# Mutating an antibody Fv against a sensor histidine kinase

The target is a sensor histidine kinase from Flavobacteriaceae.

Target sequence: MSELQLKALRFQMNPHFVFNSLSAIQYYIGENNFEASETYLVKFSKLIRQFFELSKENEISLATEISVLNNYLEIEKLRFKEKLNFTINIDEKLDKESITIPTMLLQPILENAVNHGGVFNKMDNGLITLNFVNISPLAFKVEIIDDGVGFVNTKKGHTRKLNLQMF

Starting Fv, numbered sequentially along each chain: VH: EVQLVQSGAEVKKPGSSVKVSCKASGGLFVLFTINWVRQAPGQGLEWMGGIVPVLDAANYAQKFQGRVTITADESTSTAYMELSSLRSEDTAVYFCARSFFLLDQGMDIWGQGTMVTVSS VL: QSVLTQPPSASGTPGLRVTISCSGSSSNIGANYVNWYQHLPGTAPKLLIHSNNQRASGVPDRFSGSKSGTSASLAISGLQSEDEADYYCAAWDDSLDGWVFGGGTKLTVL

Here is the predicted structure of the unmutated complex.
């Protein structure tokens, strides 16, 4: 195992997410909810393996990045005890298997959206929406929308947009 | 709550091998690094290597490269350290210790130690 | 010789403060977090401090750690007889690609 690859993994994984994931698994074990703890452990282990393998690549397919985003959101859905929900909408015109993007380009942005909406633990159900929209033969847009409820000063959720060139 | 329990003491002849086991309880075995650290009589602590079970990846101190093999069995939550071509200098207490490679924190849980005596 | 340098012994008076030094290099302490372990002979080592200055679970607040450049220090205030033990600093070494320890400091409480 390359120490460089291990260090890259540490850089790519948010330490708050890592700590919260461990705490959640321990919480379910302490409640004797072994089905939930095992499910969480399996999903978290899968995501760690994905991050490790992806740390070896400068670019990956859009399909692979979406798989990572989905697995991350499934884990956060478990941590928020189903108070967080999400949808991922992919324009059928996008050939996600052929499109490449820089490795882990979208992951930090999604993590920021989930962390910024940490209010989900203390409020009503929330929804995160990811839209992958074709703009042209050479470009697409990604939208990451959270509908945060009960934000300070009655603010509504945030939309984060990226316009990306197809490589 | 979380414990690492090691196999019992061993007496070995020079040139032979020893395999020490380290069984974890309390869950989360697959997520942590299992390290092996030894202490020879009158000496300090010496890291030998470790394994990250979730990645099926082992790393070894240069001094032991070629003589040590570290493995993990996820189904039994057990790590193993095998040291070959034993010499009298390998007489030591061998500890397993877990760390968490994603948070770069030290070894927070240690096994009780396994005495390995190598005598001619 | 150990990669990290510690004094081989130290002593302190009950109720007072003692410090234990640890000296390394740019490839270990200069680049990576410092951990401290307490080791009572016949037992397993116990993590006291991780991440330079963070106390491990269950460690009294009279134990503290610090790091400056390529050196680190463990401080024990309100010294008690039960603190008599061997103390080791440790860090990951980027050049050796592994954990390195100090030679240990035997603390005597007088």
């Amino acid at each position: 195992m390359s120490e460089l690859q291990l260090k890259a993994l540490r850089f790519q994984m948010n330490p708050h997410f890592v700590f919260n994931s461990l705490s959640a698994i321990q919480y379910y074990i302490g409640e004797n909810n072994f089905e939930a703890s095992e499910t969480y452990l399996v999903k978290f282990s899968k995501l760690i393996r994905q991050f490790f393998e992806l740390s070896k690549e400068n670019e990956i397919s859009l399909a692979t990045e979406i798989s990572v985003l989905n697995n991350y959101l499934e884990i956060e859905k478990l941590r928020f005890k189903e108070k967080l929900n999400f949808t991922i909408n992919i324009d059928e015109k996008l050939d996600k298997e052929s499109i490449t993007i820089p490795t882990m380009l979208l992951q930090p942005i999604l993590e920021n959206a989930v962390n910024h909406g940490g209010v989900f633990n203390k409020m009503d159900n929330g929804l995160i929406t990811l839209n992958f929209v074709n703009i042209s033969p050479l470009a697409f847009k990604v939208e990451i929308i959270d509908d945060g409820v009960g934000f300070v000063n009655t603010k509504k959720g945030h939309t984060r947009k990226l316009n990306l060139q197809m490589f | 709550e979380v414990q690492l329990v090691q196999s019992g003491a061993e007496v070995k002849k020079p040139g032979s091998s020893v395999k020490v086991s380290c069984k974890a309880s309390g869950g989360l075995f697959v997520l942590f690094t299992i390290n092996w650290v030894r202490q020879a009589p009158g000496q300090g602590l010496e890291w030998m290597g470790g394994i990250v079970p979730v990645l099926d990846a082992a790393n070894y101190a240069q001094k032991f490269q070629g003589r040590v093999t570290i493995t993990a069995d996820e189904s039994t939550s057990t790590a193993y350290m095998e040291l070959s071509s034993l010499r009298s200098e390998d007489t030591a207490v061998y500890f397993c210790a877990r760390s968490f490679f994603l948070l770069d924190q030290g070894m927070d849980i240690w096994g009780q130690g396994t005495m390995v005596t190598v005598s001619s | 010789q150990s990669v990290l340098t510690q004094p081989p012994s130290a002593s302190g008076t009950p109720g007072l403060r003692v410090t234990i030094s640890c000296s390394g290099s740019s490839s270990n302490i200069g680049a990576n977090y410092v951990n401290w372990y307490q080791h009572l002979p016949g037992t397993a080592p116990k993590l006291l401090i991780h991440s330079n200055n963070q106390r491990a679970s269950g460690v009294p607040d009279r134990f503290s750690g610090s790091k400056s450049g390529t050196s680190a220090s463990l401080a024990i205030s309100g010294l008690q007889s039960e603190d008599e033990a061997d103390y080791y600093c440790a860090a990951w070494d980027d050049s050796l690609d592994g954990w390195v320890f100090g030679g240990g400091t035997k603390l005597t409480v007088l």

All structures and binding outcomes described here were computed, and none was measured.

## Step 1: heavy 104 and light 99

The first step combined D to G at heavy position 104 with W to K at light position 99. Heavy D104, in CDR-H3, lay against target R10, while light W99, in CDR-L3, had no stable target contact.

Predicted binding was greatly reduced relative to the starting design, which remained the running best. The variant could not be placed reliably on the target. Removing an acid beside an arginine may have hurt, but the two mutations could not be separated.

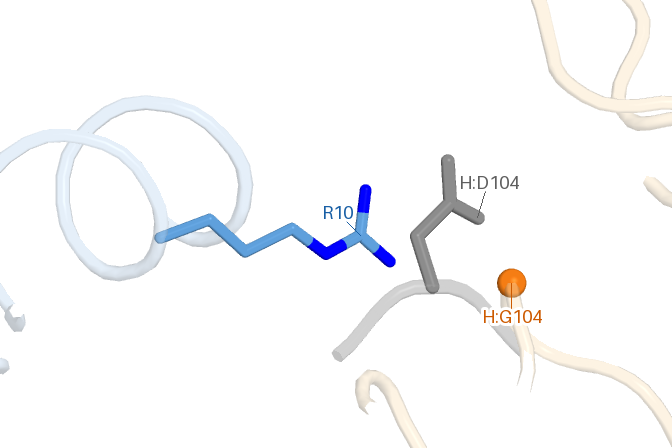
Heavy D to G at position 104 near target R10, overlaid on the earlier pose, with the old side chain gray, the new one orange and the target blue. The close-ups each come from a single predicted structure, whose polar contacts are dashed; the text follows the consensus of the predictions, so the two can differ.

## Step 2: heavy 27 and 104

G to R at heavy position 27 was paired with D to G at heavy position 104. Heavy G27, in CDR-H1, had no consistent target contact, and D104 rested on target R10.

This pair came out far behind in the prediction and was dropped. Again no dependable pose emerged. The shared loss of D104 made it a suspect, though not a proven cause.

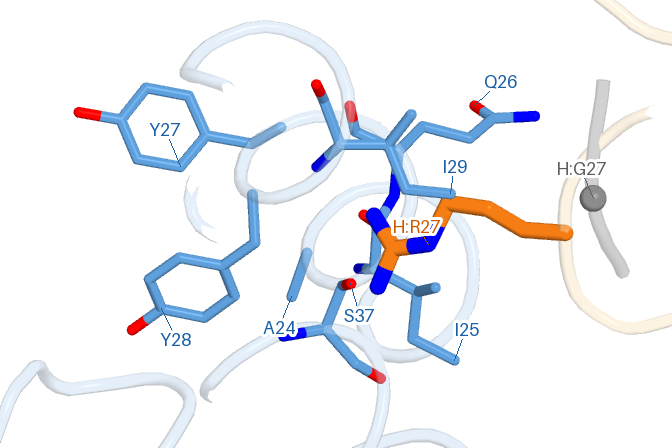
Heavy G to R at position 27, overlaid on the earlier pose, near target residues A24 to I29 and S37.

## Step 3: heavy 28 and 54

The heavy chain received L to R at position 28 and V to L at position 54. Heavy L28 had nestled against target I25 and Q26. Heavy V54, in CDR-H2, touched target S45 and R49, and its backbone hydrogen-bonded to R49.

Predicted affinity was much lower, so the starting design stayed. The pose was too uncertain to read. Arginine may have suited a partly hydrophobic site poorly, or leucine may have crowded the backbone hydrogen bond.

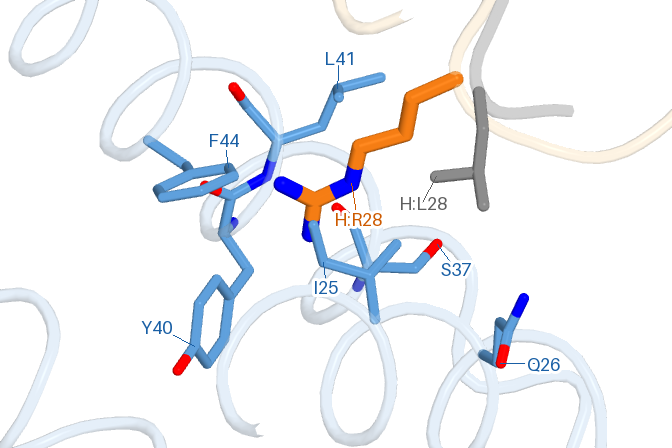
Heavy L to R at position 28, overlaid on the earlier pose, with target I25, Q26, S37, Y40, L41 and F44.

## Step 4: heavy 58 and 103

Next came A to D at heavy position 58 and L to A at heavy position 103. Heavy A58 only grazed target M1, whereas L103 sat against target P15 and V18.

The variant fell far behind in the prediction and was discarded. It had no trustworthy pose. Shortening leucine plausibly sacrificed hydrophobic packing, although the new charge could also have contributed.

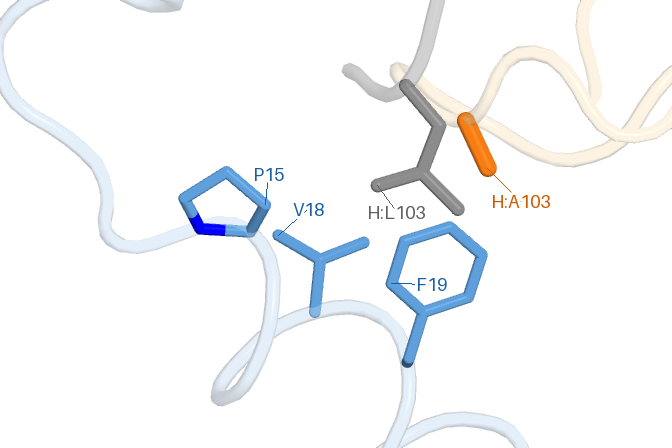
Heavy L to A at position 103, with target P15, V18 and F19.

## Step 5: heavy 26

This step made a single mutation, G to N at heavy position 26. The glycine, in CDR-H1, had just brushed target I29.

Predicted binding was improved, and the variant became the running best. Heavy N26 now packed against target I29, suggesting that a small side chain filled space glycine had left empty.

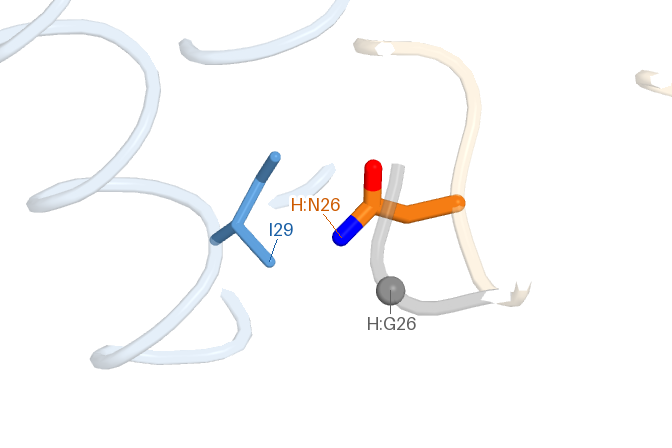
Heavy G to N at position 26, beside target I29.

## Step 6: light 99

W to K at light position 99 was tried alone. The tryptophan had made no lasting contact with the target.

Predicted affinity was lower, and W99 was retained. Lysine made no lasting contact either, yet heavy V30 lost its packing with target L41. The effect was presumably indirect: an aromatic residue here often supports the pairing of heavy and light chains.

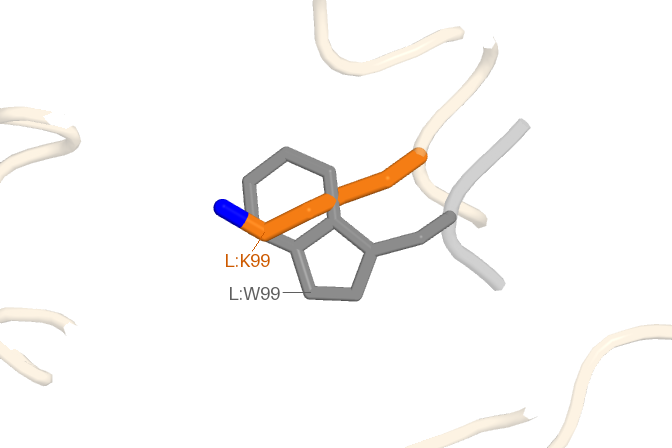
Light W to K at position 99, with no target residue near enough to draw.

## Step 7: heavy 27, 33 and 104

The heavy mutations were G to R at position 27, T to V at position 33 and D to G at position 104. In the running best, G27 skimmed target L41, T33 had no stable target contact, and D104 met target R10.

Predicted binding was sharply reduced, and none of them was kept. Heavy R27 packed against target E38 and L41 and formed a salt bridge with E38, and heavy N59 reached target E3. However, neither V33 nor G104 held the target, and heavy L28, F101 and L102 lost target L22, L6 and L9, respectively. The loosened hydrophobic packing apparently outweighed the new salt bridge.

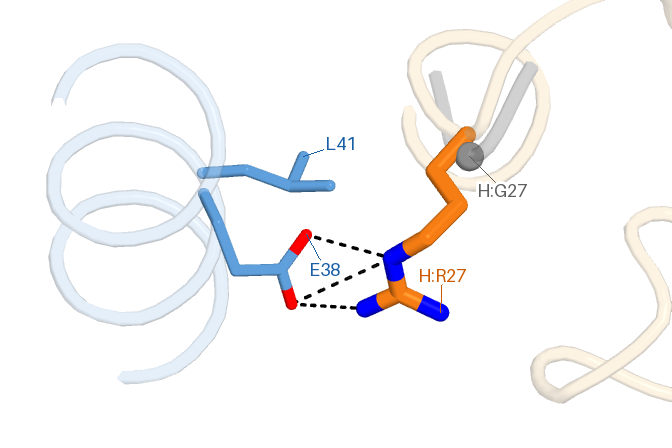
Heavy G to R at position 27, with target E38 and L41.

## Step 8: heavy 27 and 104, light 98

G to R at heavy position 27 and D to G at heavy position 104 were joined by G to A at light position 98. Heavy G27 had grazed target L41 and D104 had touched target R10, while light G98 had no regular partner on the target.

The combination came out behind in the prediction and was set aside. Heavy R27 again bridged to target E38, but G104 gave up target R10 and light A98 added no contact. One charged partnership seemed to have been traded for another.

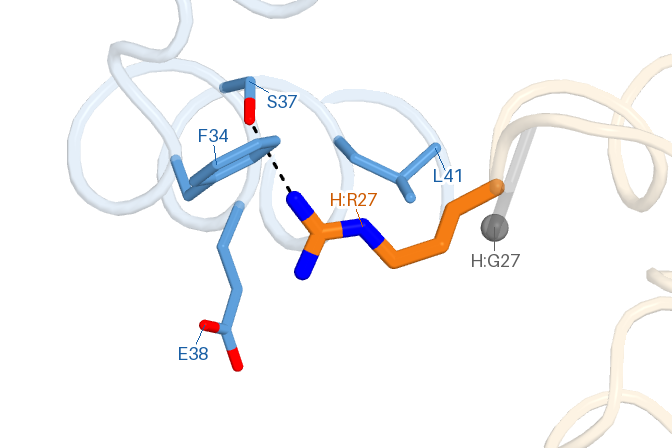
Heavy G to R at position 27, with target F34, S37, E38 and L41.

## Step 9: heavy 26 and 102, light 92

This variant carried N to Q at heavy position 26, L to V at heavy position 102 and W to V at light position 92. Heavy N26 had contacted target I29, and heavy L102 had sat among target L9, M13, V18 and I48. Light W92 lay against target E3.

Predicted affinity was lower, leaving the running best in place. Heavy Q26 scarcely reached target I29, and V102 kept only target M13 and V18, while light V92 still met target E3. Other contacts rearranged, with heavy D104 gaining a salt bridge to target R10 and heavy F100 losing target V18. Valine was probably too short for the pocket at 102, though that mutation was not isolated.

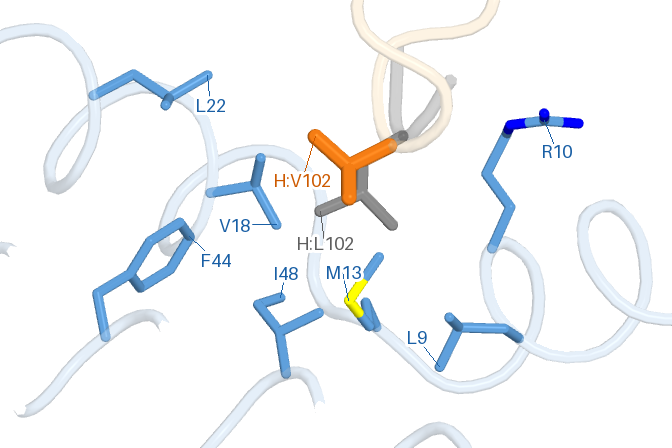
Heavy L to V at position 102, with target L9, R10, M13, V18, L22, F44 and I48.

## Step 10: heavy 33

T to V at heavy position 33 was tested by itself. The threonine had no persistent target contact.

Predicted binding was reduced, so T33 stayed. Valine did not engage the target, while heavy L28 lost target L22 and heavy L55 lost its packing with target R49. Because the two side chains are similar in shape, the threonine hydroxyl may have helped organize the loops.

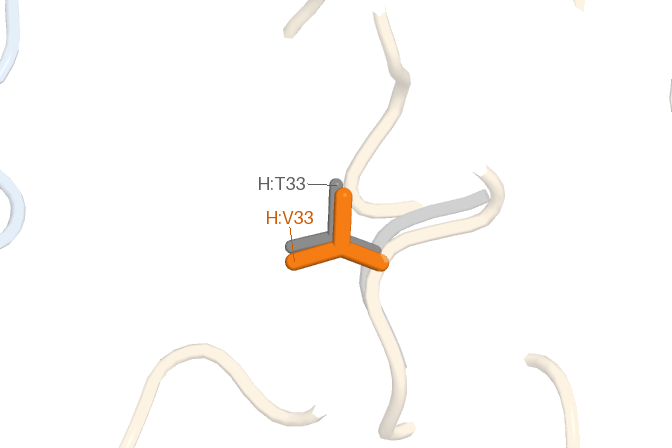
Heavy T to V at position 33, with no target residue close enough to show.

## Step 11: heavy 27, light 31 and 98

G to R at heavy position 27 was combined with A to S at light position 31 and G to A at light position 98. Heavy G27 had brushed target L41, and neither light residue had a stable target contact.

The variant came out ahead in the prediction and became the running best, carrying all three mutations forward. Heavy R27 lay against target E38 and L41 and formed the salt bridge with E38. Neither new light residue made a stable contact. The salt bridge may have paid off once D104 was preserved, but light S31 also distinguished this variant from step 8.

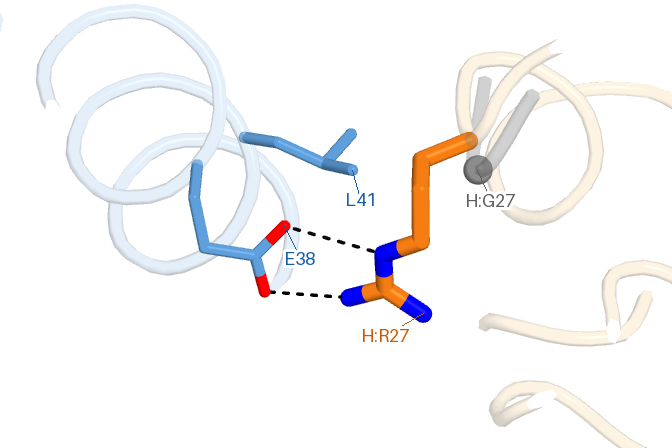
Heavy G to R at position 27, beside target E38 and L41.

## Step 12: heavy 27 and 103

The heavy chain took R to K at position 27 and L to I at position 103. R27 had provided its salt bridge and packing at target E38 and L41, and L103 had covered target P15 and V18.

Predicted affinity was lower, and both mutations were dropped. Heavy K27 kept the salt bridge without the packing, and I103 held target P15 but not V18. Other contacts came and went. Shape seemed to matter beyond charge or hydrophobicity, though either mutation could have been responsible.

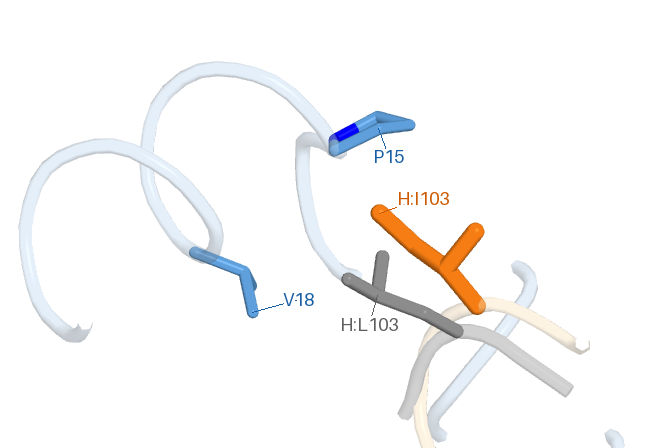
Heavy L to I at position 103, with target P15 and V18.

## Step 13: heavy 101

The only mutation was F to I at heavy position 101. The phenylalanine had leaned on target L6, with its backbone hydrogen-bonded to target R10.

Predicted binding was greatly reduced, and F101 was kept. Isoleucine merely grazed target I48, and the pose moved. Heavy F100 exchanged target V18 for F19, and heavy L28 lost target L22 and I29. The aromatic ring likely anchored CDR-H3 in a way the smaller, branched side chain could not.

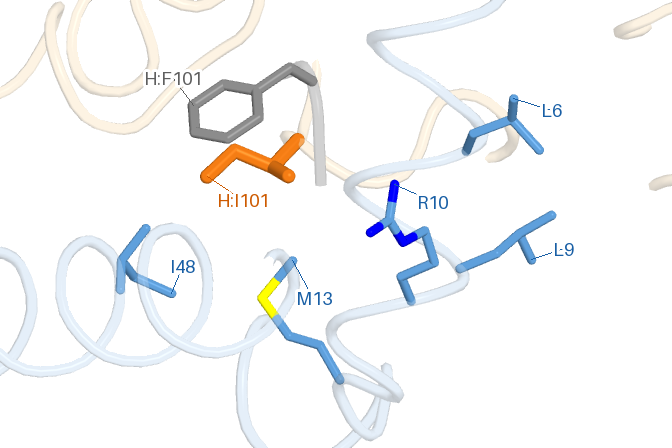
Heavy F to I at position 101, with target L6, L9, R10, M13 and I48.

## Step 14: heavy 57 and light 92

A to G at heavy position 57 accompanied W to G at light position 92. Heavy A57 had rested on target M1, and light W92 on target E3.

Predicted affinity was higher, and this variant became the running best. Heavy G57 only brushed target M1, light G92 had no stable contact, and heavy L28 lost target L22. Meanwhile, heavy W47 packed against target E3, heavy N59 hydrogen-bonded to it, and heavy V52 reached target L6. Removing bulk may have let the target's N-terminus settle against the heavy chain, though neither mutation was tested alone.

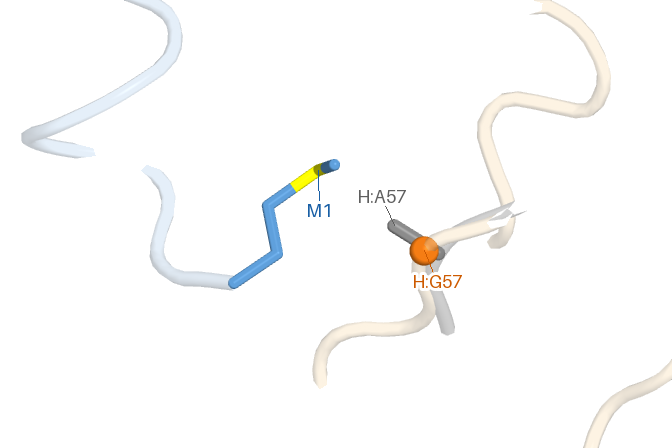
Heavy A to G at position 57, beside target M1.

## What this target wants from a binder

The best design came from step 14, with predicted binding greatly improved over the start and a confidently modelled interface. It carried heavy N26, R27 and G57 and light S31, G92 and A98.

Final Fv: VH: EVQLVQSGAEVKKPGSSVKVSCKASNRLFVLFTINWVRQAPGQGLEWMGGIVPVLDGANYAQKFQGRVTITADESTSTAYMELSSLRSEDTAVYFCARSFFLLDQGMDIWGQGTMVTVSS VL: QSVLTQPPSASGTPGLRVTISCSGSSSNIGSNYVNWYQHLPGTAPKLLIHSNNQRASGVPDRFSGSKSGTSASLAISGLQSEDEADYYCAAGDDSLDAWVFGGGTKLTVL

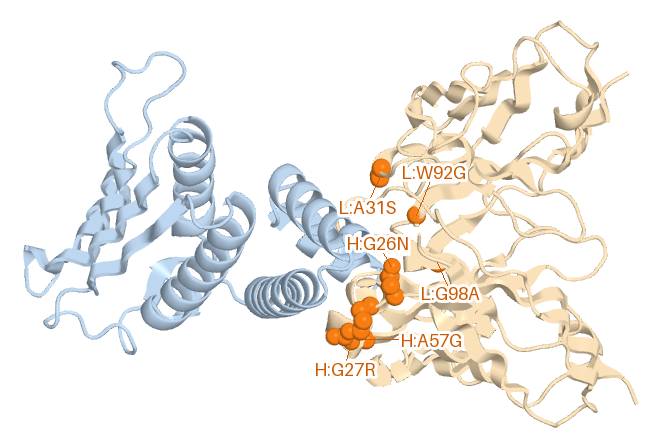
The whole final complex, with the target pale blue, the binder pale orange and the side chains that differ from the start as orange spheres.

The predictions favored a hydrophobic CDR-H3, with heavy F100, F101, L102 and L103 covering target L6, L9, M13, P15, V18, F19, L22 and I48. The case for an aromatic residue at 101 was clearest, while the preference for leucine at 102 and 103 rested on combined mutations. Heavy L28, V30, L31, F32, V54 and L55 extended this nonpolar surface over the target's helices.

Around it, the predictions favored complementary charges: heavy R27 with target E38, heavy D104 with target R10, and light D94 with target K7. Asparagine at heavy 26 helped when introduced, although it was not among the final design's main contacts. Glycines at heavy 57 and light 92 were favored as a pair.

The predictions argued against shrinking or reshaping the hydrophobic CDR-H3 side chains, and every variant lacking heavy D104 fell behind. They also disfavored valine at heavy 33 and lysine at light 99, positions that mattered without steadily touching the target.